# Minibinder mutations against Cu-Zn superoxide dismutase

Target, superoxide dismutase [Cu-Zn]: MVKAVAVVRGDSNVKGTVTFEQTSESSPTSISWDITGHDANAERGMHIHQFGDNTNGCTSAGPHFNPFGKQHGAPEDDERHVGDLGNFKTDGQGNAKGSVEDKHIKLIGEQSVLGRTIVIHAGTDDLGKGGTEESKKTGNAGPRPACGVIGIAS

Starting binder: GFAEFKAFVNSVKEPSKEDMRKAYRMMRAFYDEFVREGGHIDEEMYRQAVEAQEMYYDFMDKVEEANAEDPEEARARRKARKKARKAARKSG

A model of the two together, with the target as the first chain:
């Protein structure tokens, strides 16, 4: 059993936590979020990016974590980046709480996301279906108002 | 290792962006070791990783405070963030 947390913040009103839990390398990872300060009644992109480097805010986190060299997709697609968590929904006050289980994101093993960055995007992830090359790289999710390094928790 | 990371973070009173990059590299080294052990580490190493992560977040807040227009507000924000991280770790 490994537990992890990312405390997301940035030069914006978007903030909160994303919590991870994995029993074993072969188990899906349980992921939960509690985000505030985003746009109301929206869907917004959330992805794990390659680097835990935040020396230039969320920009220094780099591209989506993509150790297998795939194209960007929806979480349910076989063709996706490891970091591709798609969209989360916000309520009428710009708050979001939710959870998902994911079989690609791992805390245990060679492709562990520990020490990498989860990024909350300003826009909606088109899930690789936007019809452009950018769609296959980023989902056109746009700027990065908040991010946090994924670290081991007790 | 952890002792070196702790000594570095504690020695820096007004950390720069360059200090932040060094702290990140040390933190990355913790997670590289965890990955090499296949996610199987003893209780002491696990406890050290938890402490190191908290120190890393607090260090990031100190960098922000050192560059803030209103240092008292930034200090209050750092304290509030530290409390929130402590609560999140308990519930996670």
């Amino acid at each position: 059993m490994v537990k992890a947390v990312a405390v997301v913040r940035g030069d914006s009103n978007v903030k909160g936590t994303v919590t991870f839990e994995q029993t074993s390398e072969s188990s899906p990872t349980s992921i939960s979020w509690d985000i505030t300060g985003h746009d109301a009644n929206a869907e917004r992109g959330m992805h794990i990016h390659q680097f835990g480097d935040n020396t230039n805010g969320c920009t220094s986190a780099g591209p989506h974590f993509n150790p297998f060299g795939k194209q960007h997709g929806a979480p349910e697609d076989d063709e996706r980046h490891v970091g591709d968590l798609g969209n989360f929904k916000t309520d009428g006050q710009g708050n979001a709480k939710g959870s998902v289980e994911d079989k690609h994101i791992k805390l245990i093993g060679e492709q562990s996301v520990l020490g990498r960055t989860i990024v909350i995007h300003a826009g909606t992830d088109d899930l690789g279906k936007g019809g452009t090359e950018e769609s296959k790289k980023t989902g056109n999710a746009g700027p990065r108002p908040a991010c946090g390094v994924i670290g081991i928790a007790s | 290792g952890f002792a070196e990371f702790k000594a570095f973070v504690n020695s820096v009173k007004e950390p720069s962006k360059e200090d932040m990059r060094k702290a990140y590299r040390m933190m990355r080294a913790f997670y590289d070791e965890f990955v090499r052990e296949g996610g199987h580490i003893d209780e002491e190493m696990y406890r050290q990783a938890v402490e190191a992560q908290e120190m890393y977040y607090d260090f990031m807040d100190k960098v922000e405070e050192a560059n803030a227009e209103d240092p008292e507000e930034a200090r209050a924000r750092r304290k509030a963030r530290k409390k929130a991280r402590k609560a999140a770790r308990k519930s996670g």

All structures and binding outcomes here were computed, and none was measured experimentally.

## Tyr46→Glu/Val50→Thr

Both mutations fell in binder helix 3, whose contacts were unknown because the starting design had no reliable pose. They loosened the predicted grip. The variant could not be placed confidently either, leaving the cause open.

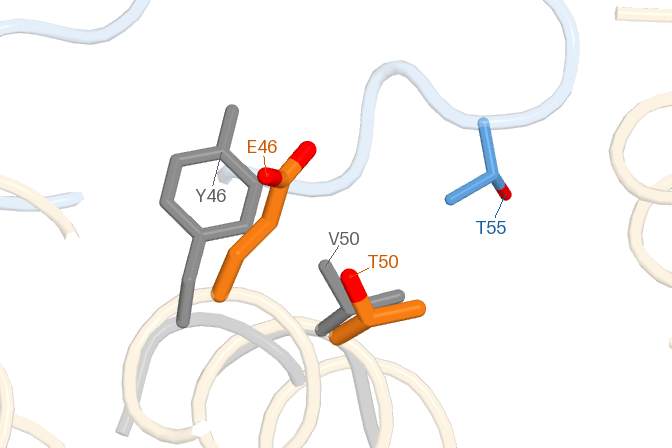
Tyr46→Glu/Val50→Thr near target Thr55, with the old binder overlaid on the new pose (old side chains gray, new orange, target residues blue). Here and below, any dashes link polar atoms that lie close in one sampled model; the description keeps to bonds found in a majority of the models.

## Tyr24→Lys/Phe34→Met

Two helix 2 aromatics with no established contacts were replaced. This weakened predicted binding, and no dependable pose emerged to explain why.

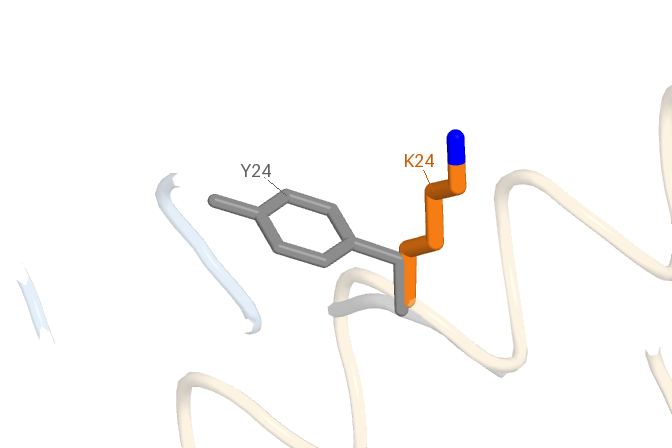
Tyr24→Lys, with the old binder overlaid on the new pose and no target residue near enough to draw.

## Tyr46→Lys/Ala88→Gly

These residues, in helices 3 and 4, had no known partners. Modelled engagement was comparable to the baseline, still the starting design, and placement remained uncertain.

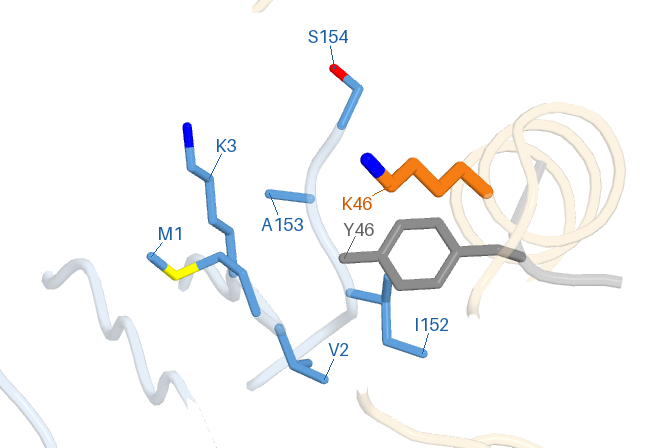
Tyr46→Lys near target Val2, Lys3 and Ile152.

## Tyr24→Phe/Tyr31→Phe/Tyr56→Gln

Three tyrosines with unresolved contacts were replaced in helices 2 and 3. Predicted binding trailed the baseline, again without an interpretable pose.

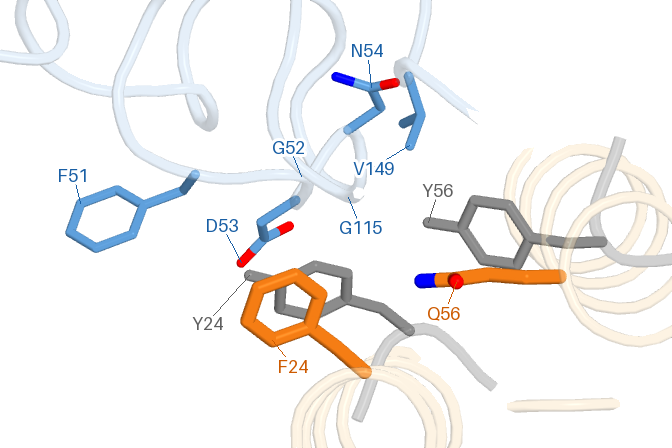
Tyr24→Phe/Tyr56→Gln near target Gly52, Asp53 and Asn54.

## Tyr31→Lys/Gly38→Phe/Met60→Phe

The binder was altered in helix 2, a loop and helix 3, all without assignable contacts. Its computed grip loosened, and no single mutation could be blamed.

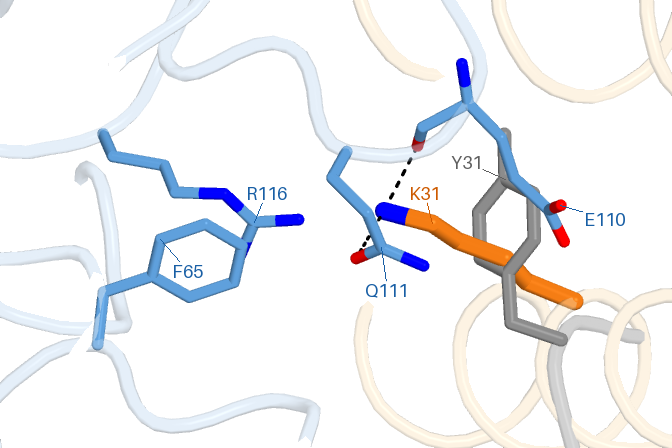
Tyr31→Lys near target Glu110, Gln111 and Arg116, with the old binder overlaid on the new pose.

## His40→Ser/Met60→Val

Neither loop residue His40 nor helix 3 residue Met60 had a defined partner. Replacing them greatly improved predicted binding, and this variant became the baseline.

In the resulting pose, binder Ser40 rested against target Ile108 and binder Val60 against target Asn54. Smaller side chains may have eased docking, but these contacts alone did not explain so large a gain, and neither mutation was tested separately.

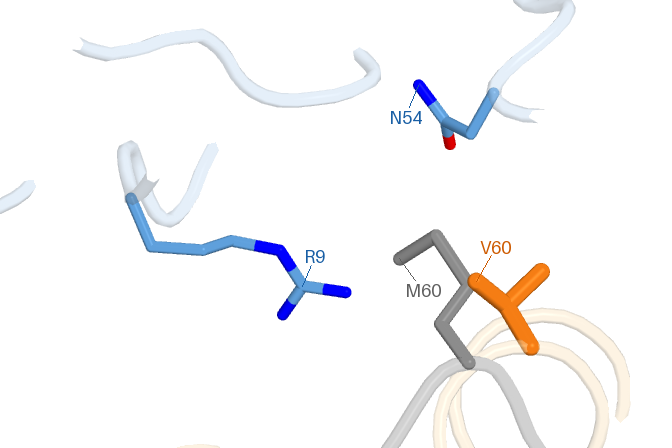
Met60→Val near target Arg9 and Asn54.

## Tyr24→Phe/Tyr31→Phe/Val50→Leu

Binder Tyr24 had touched target Gly52 and Asp53, binder Tyr31 had hydrogen-bonded to the target's Ile152 backbone, and binder Val50 had covered target Ile152 through Ser154. Modelled engagement fell far below the baseline, and the pose became uncertain. Losing the Tyr31 hydroxyl or crowding the target's C-terminus with leucine could have contributed.

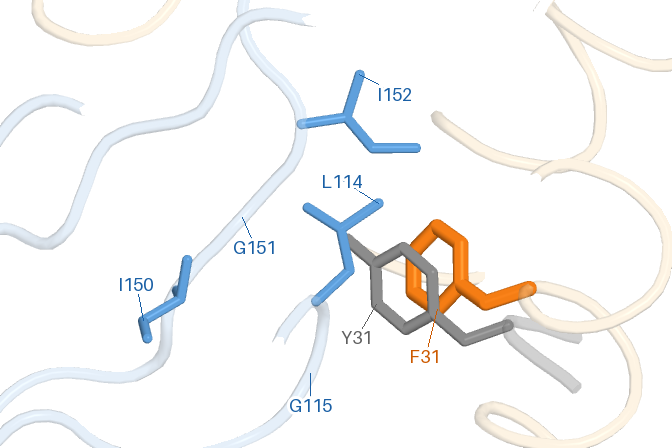
Tyr31→Phe near target Leu114, Gly115 and Ile152.

## Arg81→Glu/Ala84→Glu

In helix 4, binder Arg81 had lain against target Val7 and the like-charged Arg9, while binder Ala84 grazed target Val7 and Thr17. Predicted binding trailed the baseline badly, with no reliable pose. Although glutamate could complement Arg9, lost arginine packing or added charge beside Val7 may have cost more.

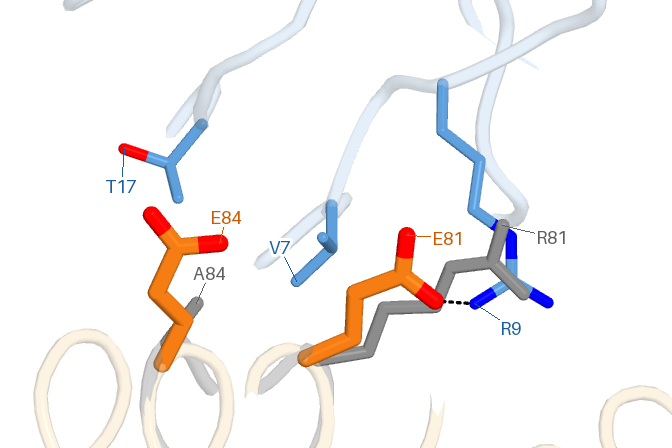
Arg81→Glu/Ala84→Glu near target Val7, Arg9 and Thr17.

## Arg21→Gln/Asp61→Val

Binder Arg21 in helix 2 had brushed target Thr55, and binder Asp61 in helix 3 had formed a salt bridge with target Arg9. The predicted grip loosened sharply.

Binder Gln21 settled against Thr55, but Val61 made no lasting contact, and binder Tyr57 lost its hydrogen bond to the target's Gly151 backbone. The missing polar interactions probably outweighed the added packing.

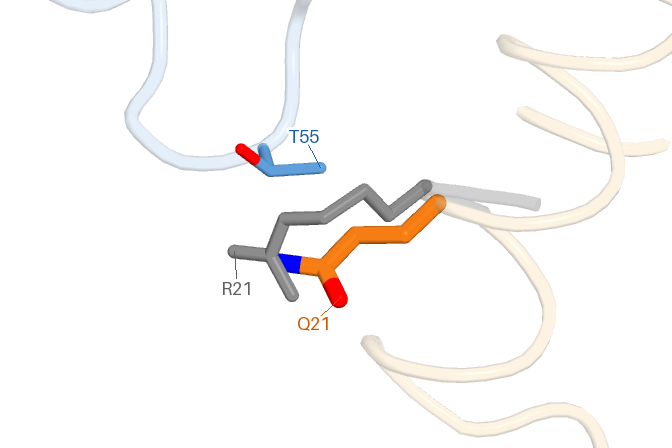
Arg21→Gln near target Thr55.

## Arg28→Gln/Ala49→Asn/Ala88→Leu

Binder Arg28 in helix 2 had hydrogen-bonded to the target's Leu114 backbone. Binder Ala49 in helix 3 had touched target Ile152, and binder Ala88 had touched target Val5 and Thr17. The mutations greatly weakened predicted binding and left the pose unresolved. Glutamine may have been too short, or the alanine replacements too bulky.

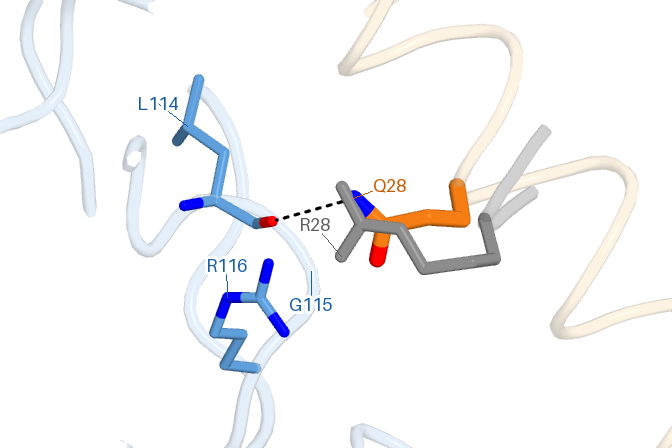
Arg28→Gln near target Leu114, Gly115 and Arg116.

## Lys17→Ile/Ala84→Tyr

Binder Lys17 in helix 2 had hydrogen-bonded to the target's Thr55 backbone, and binder Ala84 had skimmed target Val7 and Thr17. Computed engagement was much reduced, without a trustworthy pose. Isoleucine's side chain could not supply that bond, and tyrosine may not have fitted.

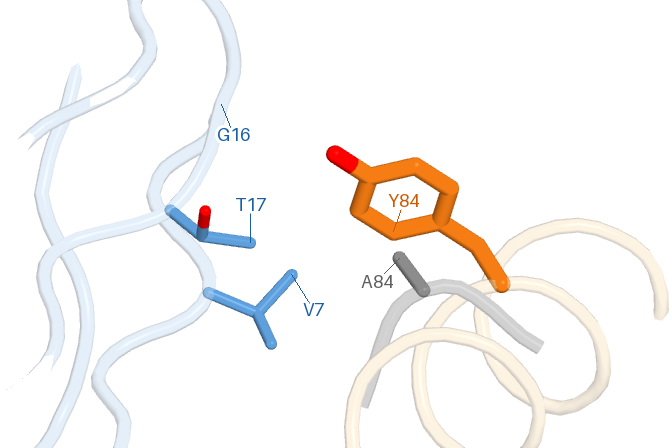
Ala84→Tyr near target Val7, Gly16 and Thr17.

## Val35→Ala/Ala49→Gly/Asp58→Glu

Binder Val35 in helix 2 had contacted target Gly109. In helix 3, binder Ala49 had contacted target Ile152, while binder Asp58 had no steady partner. Predicted binding lagged far behind the baseline.

Ala35 formed a backbone-to-backbone hydrogen bond with target Gly109, but binder Gly49 scarcely reached Ile152. Binder Tyr24, Arg28 and Tyr31 gained contacts, whereas Ser40 left target Ile108 and binder Tyr46 lost its hold on target Val2 and the Lys3 backbone. Glycine may have both thinned the packing and destabilized helix 3.

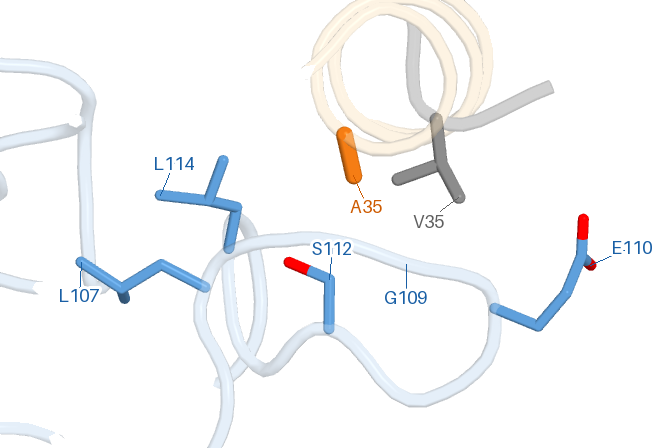
Val35→Ala near target Gly109, Ser112 and Leu114.

## Tyr24→Gln/Arg85→Lys

Binder Tyr24 had lain over target Gly52 and Asp53, and binder Arg85 in helix 4 against target Val7. The modelled grip became far looser and the pose uncertain. The flat aromatic and guanidinium groups may have offered packing that their replacements could not.

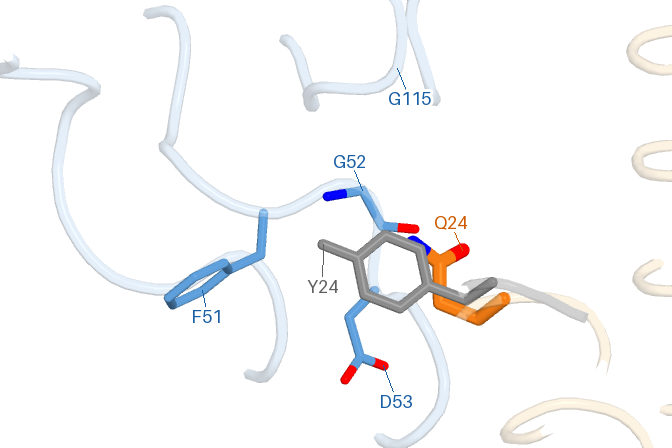
Tyr24→Gln near target Phe51, Gly52 and Asp53.

## Arg21→Tyr/Tyr56→Trp/Asp61→Gly

Binder Arg21 had grazed target Thr55, binder Tyr56 had hydrogen-bonded to the target's Gly52 backbone, and binder Asp61 had paired with target Arg9. The mutations severely weakened predicted binding, and no new contacts could be assigned. Losing the salt bridge was again a plausible cause, as was losing the Tyr56 hydroxyl.

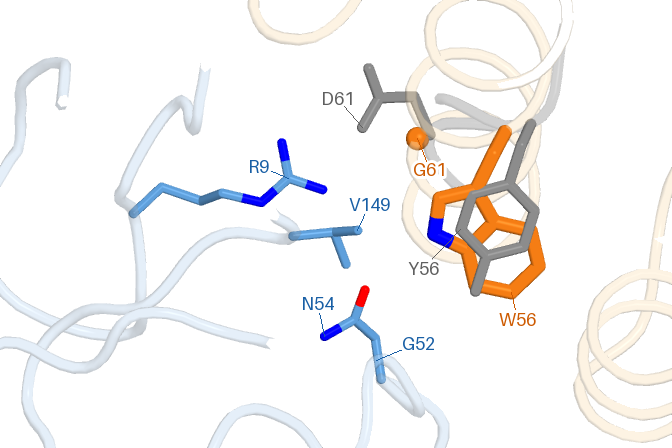
Tyr56→Trp/Asp61→Gly near target Arg9, Gly52 and Asn54, with the variant overlaid on the earlier pose.

## Glu14→Asn/Val35→Leu/Val60→Trp

Binder loop residue Glu14 had no steady contact, while Val35 and Val60 had touched target Gly109 and Asn54, respectively. Predicted engagement improved, and all three mutations entered the baseline.

Asn14 still lacked a stable partner, Leu35 met target Ser112, and binder Trp60 spread across target Arg9, Asn54, Cys147 and Gly148. Binder Gln53 gained hydrogen bonds to the backbones of target Val5 and Val149, and binder Lys17 switched its bond from target Thr55 to Asn56. Packing against target Ile108 and Val2 was lost.

The broad indole ring plausibly helped, though its contribution was not isolated. Bulk alone seemed insufficient, since methionine and phenylalanine here had given no reliable pose in other backgrounds.

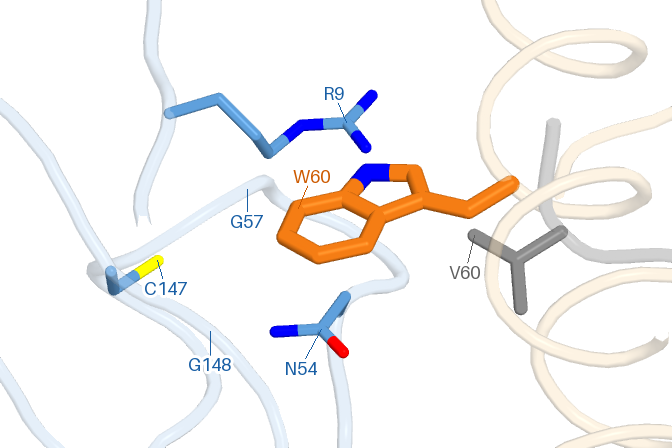
Val60→Trp near target Arg9, Asn54, Cys147 and Gly148.

## Arg28→Asn/Trp60→His

Binder Arg28 had bonded to the target's Leu114 backbone despite nearby target Arg116, and binder Trp60 had covered the patch around target Cys147. Predicted binding fell far short of the new baseline, with no dependable pose. Asparagine probably lacked arginine's reach, and histidine offered less nonpolar surface than tryptophan.

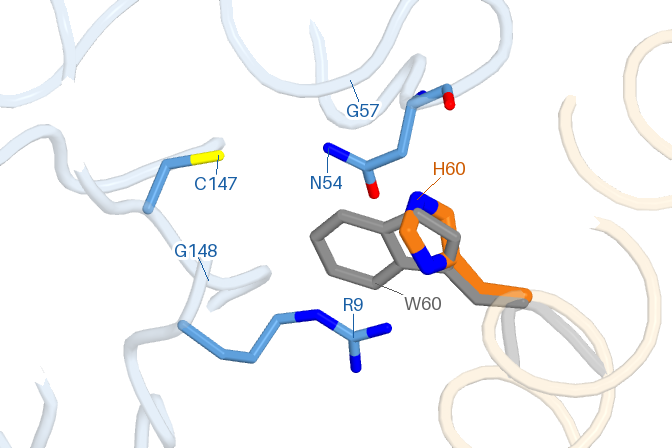
Trp60→His near target Arg9, Asn54 and Cys147, with the variant overlaid on the earlier pose.

## Gln53→Ile/Asp61→Tyr/Gly92→Val

Binder Gln53 had bonded to the backbones of target Val5 and Val149, binder Asp61 had paired with target Arg9, and the binder's terminal Gly92 had no persistent contact. The computed grip loosened greatly, and placement became unreliable. Removing both the hydrogen-bonding amide and the salt bridge was the likely reason.

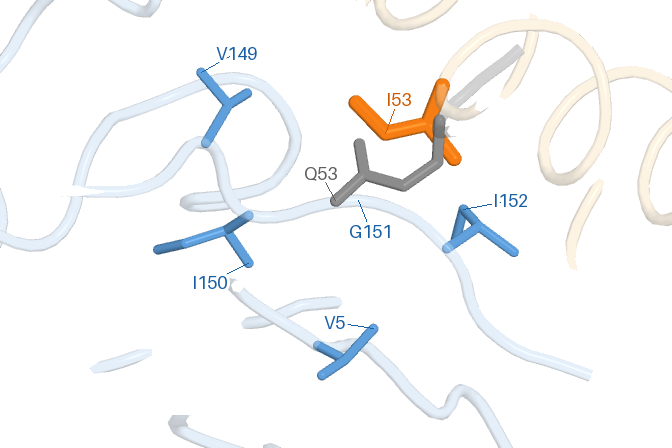
Gln53→Ile near target Val5, Val149 and Gly151.

## Glu14→Asn/Val35→Leu/His40→Ser/Met60→Trp

The best design overall carried these four mutations. It had a confidently modelled interface and was predicted to bind far better than the starting design.

Final binder: GFAEFKAFVNSVKNPSKEDMRKAYRMMRAFYDEFLREGGSIDEEMYRQAVEAQEMYYDFWDKVEEANAEDPEEARARRKARKKARKAARKSG

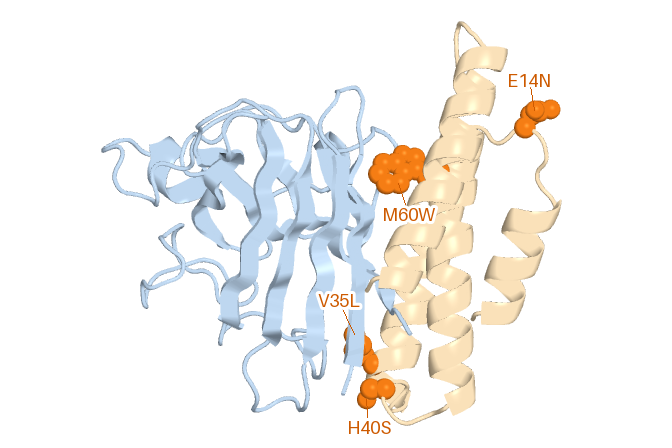
The final complex, with the target pale blue, the binder pale orange and side chains that differ from the start as orange spheres.

## What the predictions favored

The predictions favored side chains that hydrogen-bonded to exposed target backbone: tyrosines at binder positions 31, 46, 56 and 57, glutamine at 53 and a long arginine at 28. Around target Ile152, they favored nonpolar packing from binder Phe34 and the compact Ala49 and Val50. Broad aromatics suited binder position 24, over target Gly52 and Asp53, and position 60, where tryptophan spanned target Arg9, Asn54, Cys147 and Gly148. Target Arg9 paired with the acidic binder residues Asp61 and Glu64.

The predictions disfavored removing binder Asp61, shortening Arg28, replacing Tyr24 or Ala49, and stripping groups that bonded to target backbone. Larger residues at binder position 84 also fared poorly, and reversing the Arg81 charge alongside one brought no rescue. Because every trial combined mutations, these preferences for individual positions remained inferences.